Mutational analysis of a nanobody against a Bdellovibrionales thioredoxin family protein

Target, a thioredoxin family protein from Bdellovibrionales (possibly one domain of it): MALHPIFQDFPMPQLRPQNFDEFTQTDDGKIVAVFFWGHNCPNCDVAKRMIHQEMESYRAFGFQWYHVNTYEDADLGTRFGLHGIPTFLFFKNRRLLGRATSFPGHDEFLGVLETLRKKHA

Starting nanobody (VHH): QVQLVESGGGLVQPGGSLRLSCVASGFTISDFSMNWFRQAPGKEREFVAGVTGIRRVTYYADSVKGRFTVSRDDAKNTVYLQMNSLKPEDTGVYYCKRALSNRYPPLWGQGTQVTVSS

Predicted structure:
């Protein structure tokens, strides 16, 4: 199955169980955002489409983005106790800062991101 | 007919200031994210600044952070971009944008020219 173009265009590299900690537990002061999604997920498709169409607004926050395909790597979903997809996890300085357990729409999600950035800048 | 109309552009010397306005008609901006983009000749359109509708959170491209301020006045249905400490690289056409929402596609204004030159 072809990946949504957002993952290449943004970009958002894929994380696997083998490299997840290496890329989410950094000390460079950037917030890391991890987009957990899966196939046959209409709300994931909404998130992909909206973030792709507004990509430059999301890139302006300066976060490092990755994605996880929960069909390929179910263990990562289990590890973080995901109750559904899409889910976004946010890390900084080797700590989980929080999560968004759905995609609330473009305007609200940008507000969440800036609140995180201001709190953990 | 829904539209966004930008104004306030012009010719300014480096280090100068300009204030852009974007007036919306045919809809109210209350719940929309509103953005500013710019396009220099021969370059792709790039994001400058935005302000969310619900939480009223502002955010900026790194190249303008600390120099530009975006704001909104929902009573006047208007978005502003205060541009200070202007540089020649800020030259371009500045566009107001109503960002994508669950119900509505994005809407672009026609643009206003900003030229920073000695």
């Amino acid at each position: 199955m072809a990946l949504h173009p957002i993952f290449q265009d943004f970009p958002m590299p894929q994380l696997r169980p083998q490299n997840f900690d290496e890329f989410t537990q950094t000390d460079d002061g950037k917030i890391v955002a991890v987009f957990f999604w899966g196939h046959n997920c209409p709300n994931c498709d909404v998130a992909k489409r909206m973030i792709h169409q507004e990509m430059e607004s999301y890139r302006a926050f300066g976060f490092q983005w990755y994605h996880v395909n929960t069909y390929e790597d179910a263990d990562l979903g289990t590890r973080f106790g995901l109750h559904g997809i899409p889910t976004f996890l946010f890390f900084k300085n080797r700590r989980l800062l929080g999560r968004a357990t759905s995609f609330p729409g473009h305007d609200e999600f940008l507000g969440v991101l800036e609140t995180l950035r201001k709190k953990h800048a | 007919q829904v539209q966004l109309v930008e104004s306030g552009g012009g010719l300014v010397q480096p280090g100068g200031s300009l204030r852009l306005s974007c007036v919306a008609s045919g809809f109210t901006i209350s719940d929309f994210s509103m953005n500013w983009f710019r396009q220099a000749p021969g370059k792709e359109r790039e994001f400058v600044a935005g302000v969310t509708g619900i939480r009223r959170v502002t955010y900026y491209a790194d190249s303008v952070k600390g120099r530009f301020t975006v704001s909104r006045d929902d009573a006047k249905n208007t978005v502003y971009l205060q541009m200070n400490s202007l540089k020649p690289e800020d030259t371009g056409v500045y566009y107001c944008k109503r960002a994508l929402s669950n119900r509505y596609p994005p809407l672009w204004g026609q643009g206003t020219q900003v030229t920073v030159s000695s």

The site is largely helical and rich in acidic residues. Binder CDR1 and CDR2 gather around target D107 and the helix that follows it, CDR3 lies against target M50, Q53 and E54, and framework residues F37 and F47 meet target E56. Numbering runs sequentially along each chain and follows no antibody scheme. All structures and binding effects here are computed, not measured.

Round 1 makes D31N in CDR1, where the aspartate only grazes target D107. Predicted binding improves, and the variant becomes the current lead. N31 is just as peripheral, but binder R55 gains a hydrogen bond to target T115, while F37 and F47 lose packing on target E56 and S57, respectively. Removing a negative charge near an acidic surface, while keeping a small polar side chain, may account for the gain.

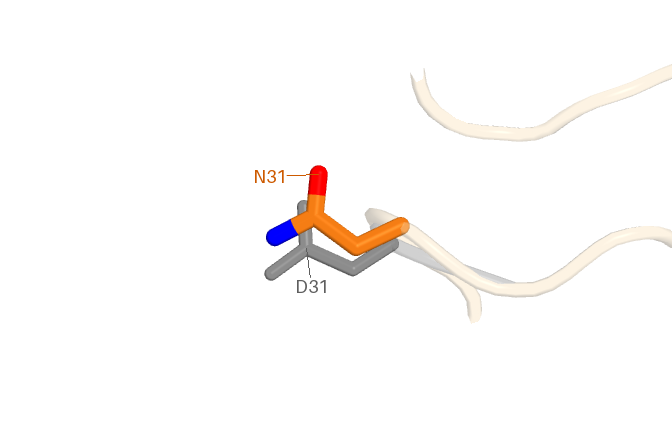
D31N, with no target residue near enough to draw; close-ups show the old side chain in gray, the new in orange and target residues in blue. The close-ups each come from a single predicted structure, whose polar contacts are dashed; some don't hold up in repeat predictions, and the text doesn't count them.

Round 2 changes the binder by G53E, at a CDR2 glycine that makes a backbone hydrogen bond to target D107. What follows for predicted binding is a large impairment. The variant cannot be placed reliably on the target. The loop, as it stands, may accommodate a larger, acidic residue poorly.

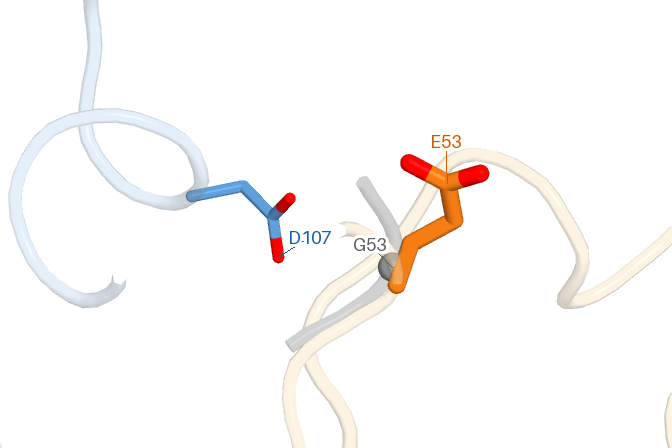
G53E beside target D107.

Round 3 tries G53N at the same glycine, the backbone partner of target D107. With asparagine installed, the nanobody is expected to be a far inferior binder. Its position on the target is uncertain. Since asparagine is neutral, charge alone is unlikely to explain both results, and local space or backbone geometry may matter in this version of the binder.

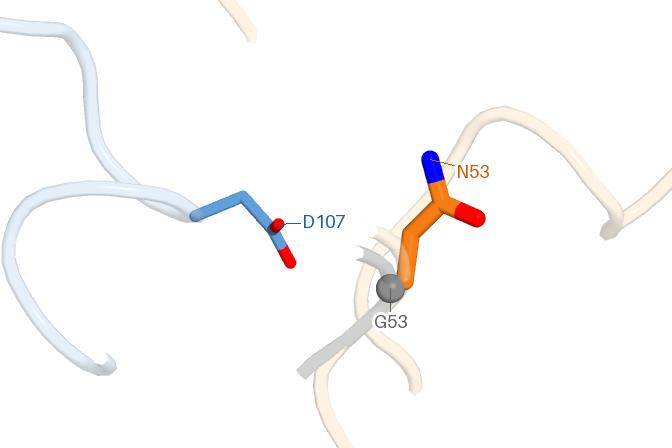
G53N beside target D107.

Round 4 pairs L100V and N102F in CDR3. L100 lies against target M50, Q53 and E54, with a backbone hydrogen bond to E54, while N102 contacts only target M50. The modeled complex suggests that the pair greatly tightens binding, and both mutations are carried forward. V100 keeps the leucine's contacts and adds target H106, and F102 spreads across target V46, M50, P104 and G105. Covering this nonpolar patch with an aromatic ring is a plausible benefit, although neither mutation is tested alone.

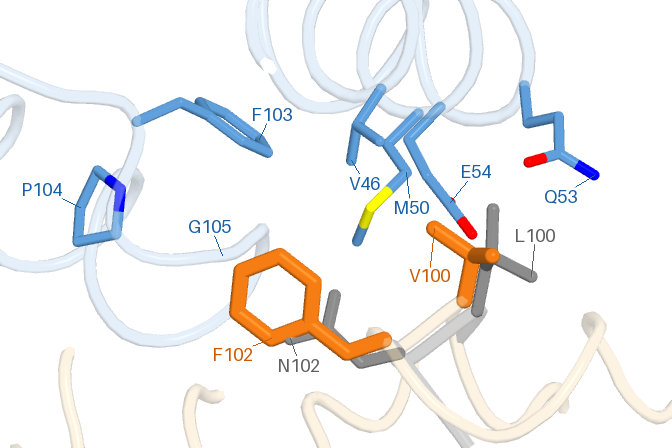
L100V and N102F with target V46, M50, Q53, E54, F103, P104 and G105.

Round 5 makes K97T, replacing a CDR3 lysine that forms a salt bridge with target E54. With this mutation, predicted affinity falls sharply. No dependable binding geometry emerges. Threonine is short and uncharged, so loss of the salt bridge is the likely cause.

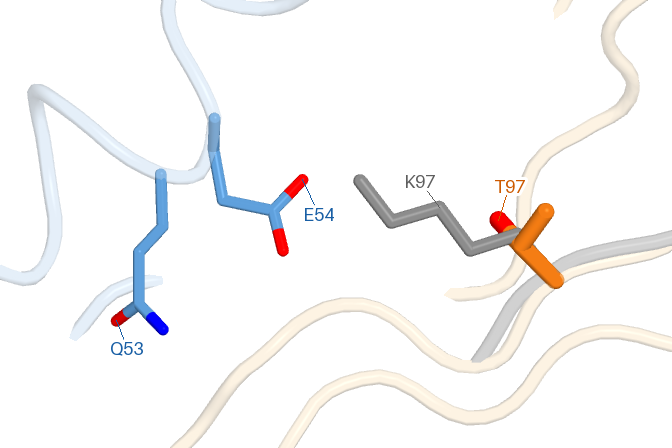
K97T laid onto the earlier design's pose, near target Q53 and E54.

Round 6 combines G53E and I54R. Both original residues make backbone hydrogen bonds to target D107, and I54 also rests against it. Predicted binding suffers badly. R54 forms a salt bridge with target D107, but E53 brings a like charge close to it, binder S33 loses its hydrogen bonds to it, and binder R55 lets go of target T115. The new ion pair apparently does not make up for the disturbed network.

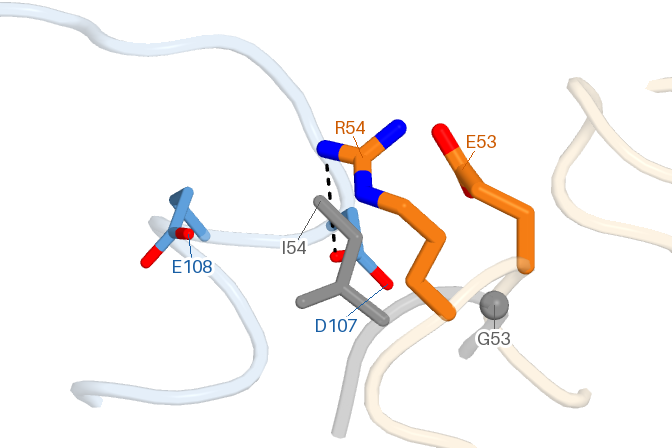
G53E and I54R with target D107 and E108.

Round 7 changes the binder by R55K, V100T and S101L. R55 forms a salt bridge with target E108 and contacts G111 and T115; V100 sits against target M50, Q53, E54 and H106; S101 skims target M50. The computed result is a severe impairment of binding. The model gives no trustworthy arrangement, so the cause is unresolved, though a hydroxyl at the well-packed position 100 and loss of arginine's hydrogen-bonding reach are both candidates.

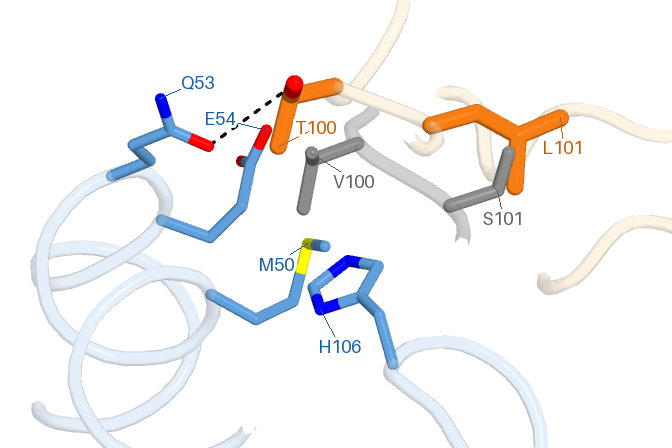
V100T and S101L with target M50, Q53, E54 and H106.

Round 8 makes T52I in CDR2, where the threonine leans on target L110. With isoleucine installed, the design is predicted to be a much poorer binder. I52 contacts target D107 as well as L110, and framework packing on target E56 and S57 returns. These contacts do not explain the loss, although the position may need something smaller or more polar.

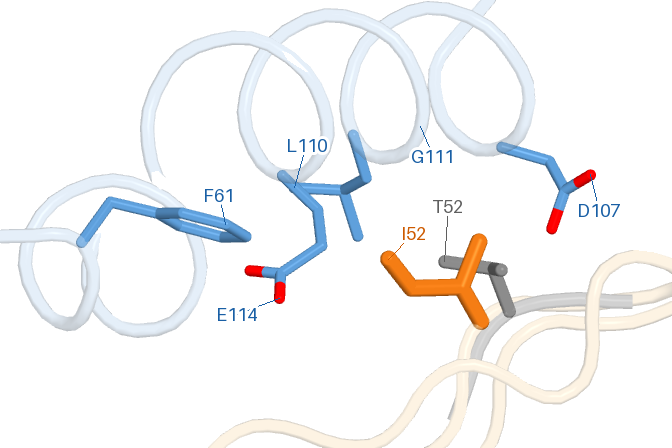
T52I with target F61, D107, L110, G111 and E114.

Round 9 makes N31L, at a residue in marginal contact with target D107. The modeled complex suggests much looser binding than that of the current lead. L31 has no consistent target contact, binder I54 loses its backbone hydrogen bond and packing with target D107, and binder V100 parts from target H106. Position 31 probably acts indirectly, with a small polar residue supporting the neighboring loops.

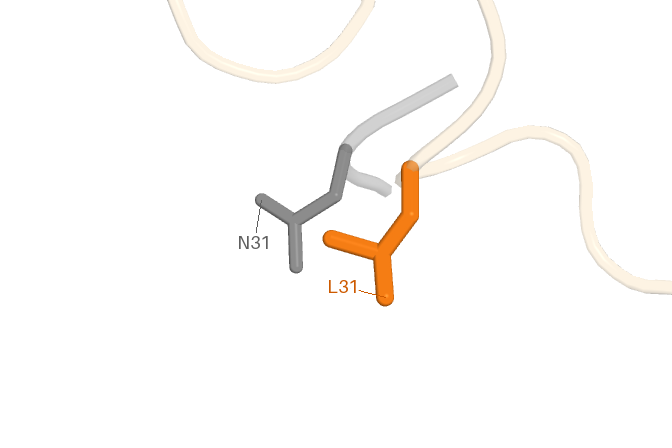
N31L, with no target residue close enough to be drawn.

Round 10 makes F32P at the adjacent CDR1 position, which also just brushes target D107. Predicted affinity falls steeply. The complex is too uncertain for contacts to be assigned. Proline restricts the backbone and removes an aromatic side chain, either of which could distort CDR1.

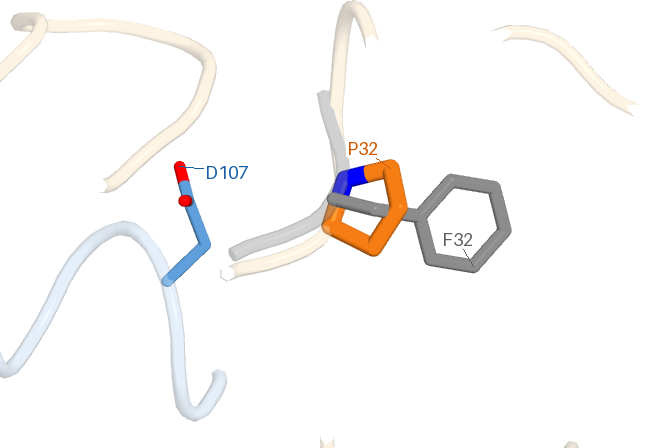
F32P laid onto the earlier design's pose, near target D107.

Round 11 combines F32L, S33N and R55K. F32 lies at the edge of target D107, S33 hydrogen-bonds to that aspartate, and R55 engages target E108, G111 and T115. Binding suffers heavily in the prediction, and no reliable placement is found. Both F32 substitutions and both R55K variants now accompany large losses, but the contributions here cannot be separated.

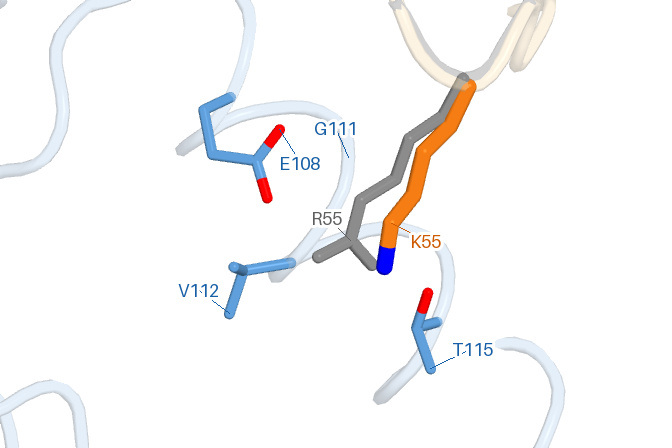
R55K laid onto the earlier design's pose, with target E108, G111, V112 and T115.

Round 12 changes the binder by G53K, V57L and K97A. G53 has its backbone bond to target D107, V57 rests on target E114, and K97 pairs with target E54. What follows is a large impairment of predicted binding, with no well-defined complex. Removal of the K97 salt bridge could be enough, as round 5 suggests, though the other mutations may contribute.

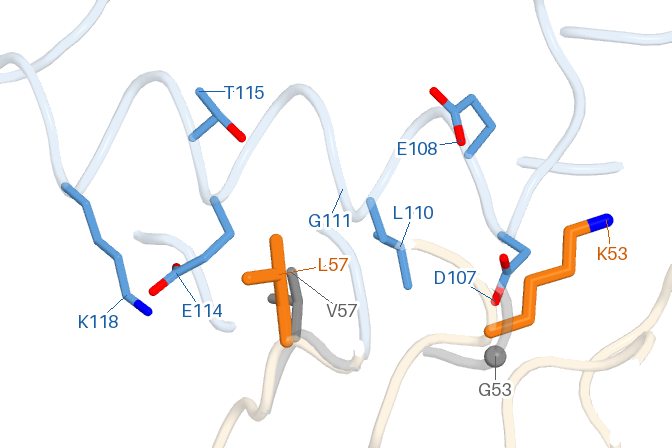
G53K and V57L laid onto the earlier design's pose, with target residues including D107, E108, L110 and E114.

Round 13 combines S33T, G53E and I54R, at positions that all hydrogen-bond to target D107. With these installed, the nanobody is predicted to be a superior binder, and it becomes the current lead. R54 forms a salt bridge with target D107, E53 lies against that aspartate despite their like charges, and T33 makes only glancing contact. Binder T52 gains a hydrogen bond and packing with target D107, and binder N35 a hydrogen bond to target E54. R55 gives up its salt bridge to target E108 and its contacts with G111 and T115.

This variant differs from that of round 6 only by S33T, so threonine makes the difference in this background. It may reposition neighboring residues so that the T52 and N35 hydrogen bonds can form. Its effect without the other two mutations is unknown.

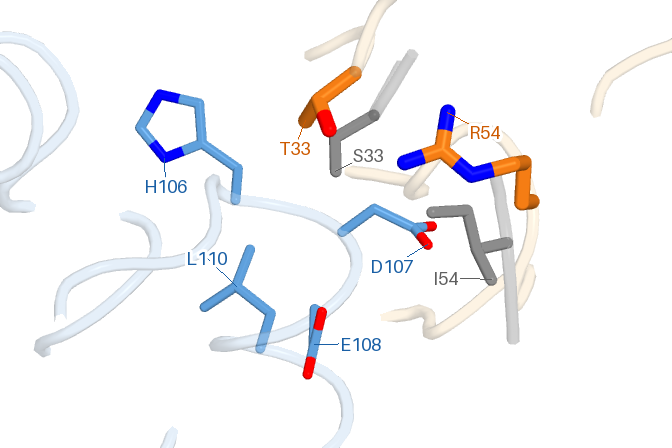
S33T and I54R with target H106, D107, E108 and L110.

Round 14 combines N35R, S101T and F102L. N35 hydrogen-bonds to target E54 and S57, S101 grazes target M50, and F102 covers target V46, M50 and F103 through G105. The modeled complex suggests that these mutations greatly loosen binding. R35 gains a salt bridge with target E54 and T101 stays peripheral, but L102 retains only target M50. The reduced nonpolar coverage is a likely cost, although the bulk of R35 could also matter.

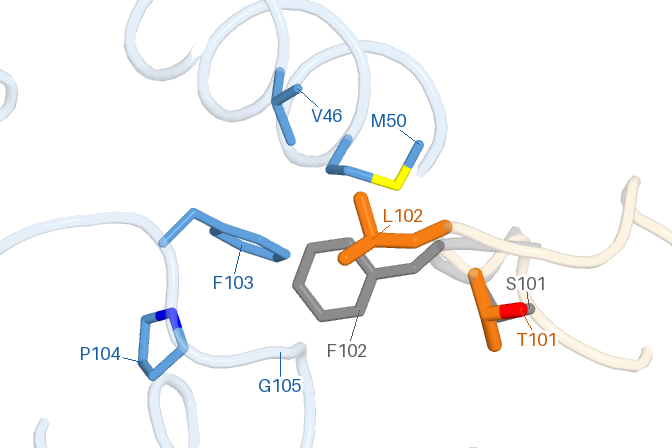
S101T and F102L with target V46, M50, F103, P104 and G105.

Round 15 pairs T52S with the reversion E53G. Both existing residues pack against and hydrogen-bond to target D107, and T52 also meets target L110. Predicted affinity falls. S52 keeps only the L110 contact, and G53 only the backbone bond. Binder T33 gains hydrogen bonds to target D107, but R54 loses its salt bridge there and R55 its backbone bond and packing. Relieving the charge repulsion seems not to offset a looser CDR2 grip, for which either mutation could be responsible.

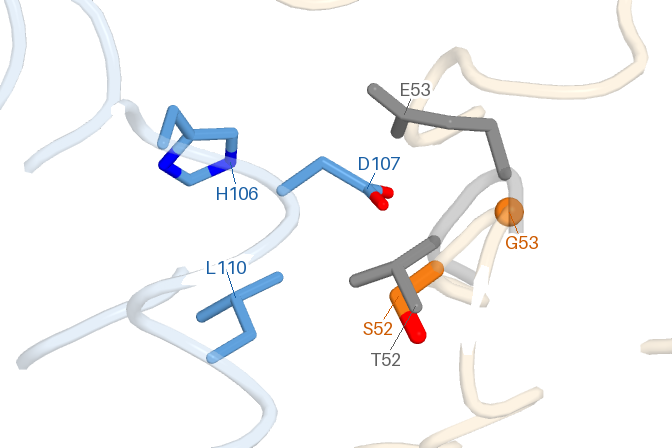
T52S and E53G with target H106, D107 and L110.

Round 16 repeats T52I, now that the threonine hydrogen-bonds to target D107 and lies against both D107 and L110. Predicted binding suffers greatly, and the variant has no reliable orientation on the target. Isoleucine cannot supply the hydroxyl, but it also fares badly in round 8, before that bond is present, so its extra nonpolar bulk is probably part of the problem.

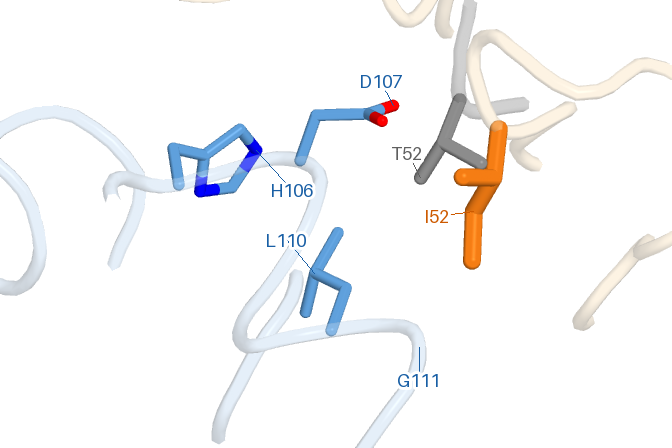
T52I with target H106, D107, L110 and G111.

Round 17 changes the binder by E53N, V57F and P106Q. E53 adjoins target D107, V57 contacts target F61, L110 and E114, and P106 skirts target Q53. The predicted consequence for binding is a large impairment. N53 keeps only its backbone bond, F57 shifts to target G111 and E114, and Q106 remains marginal. Despite gains elsewhere, including a salt bridge from binder R54 to target E108, the hydrogen bonds from N35 to target E54 and from T52 to target D107 disappear. These losses and the reduced hydrophobic packing at position 57 may explain the result, with no single mutation isolated.

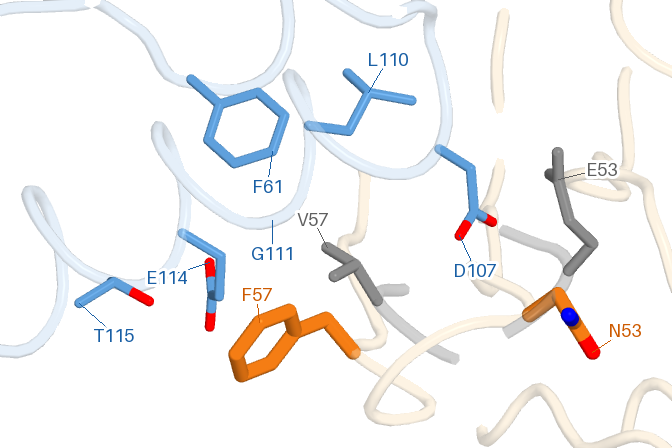
E53N and V57F with target F61, D107, L110, G111, E114 and T115.

The best design overall is that of round 13, carrying D31N, S33T, G53E, I54R, L100V and N102F. It is predicted to bind far better than the starting nanobody, and its interface is modeled with confidence.

Final sequence: QVQLVESGGGLVQPGGSLRLSCVASGFTISNFTMNWFRQAPGKEREFVAGVTERRRVTYYADSVKGRFTVSRDDAKNTVYLQMNSLKPEDTGVYYCKRAVSFRYPPLWGQGTQVTVSS

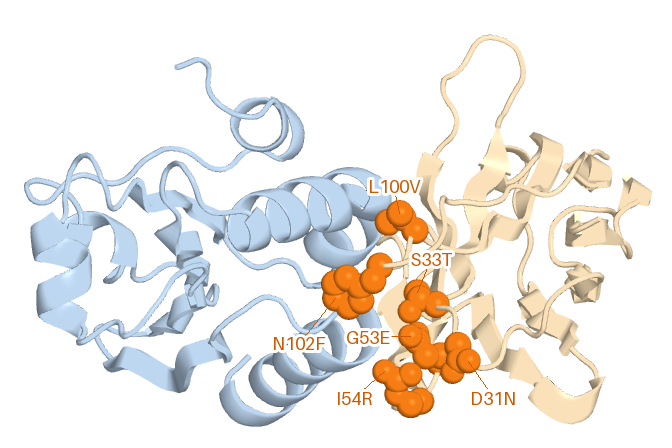
The whole final complex, with the target in pale blue, the binder in pale orange and side chains that differ from the start as orange spheres.

The predictions favor a binder that surrounds target D107 with CDR2, using a threonine hydroxyl at position 52, backbone hydrogen bonds from positions 53 to 55, and arginines at 54 and 55. E53 and R54 are favored only as a set with T33. At target E54, the preferred partners are the long, positive K97 and the polar N35, with binder A99 and V100 packed alongside. Binder position 31 does best with a small, neutral, polar residue.

The nonpolar surfaces carry the rest of the modeled interface. The favored designs place an aromatic ring at binder position 102 over target V46, M50 and the F103 to G105 loop, with a compact hydrophobic residue at 100, while binder V57 and Y59 cover target F61 and L110. The predictions argue against removing K97, against isoleucine at 52, leucine at 31 or proline at 32, and against replacing G53 on its own. R55K, F102L and larger residues at 57 also look unfavorable, though they appear only in combinations. An added salt bridge is not enough for a predicted gain when the surrounding hydrogen bonds or nonpolar packing are lost without replacement.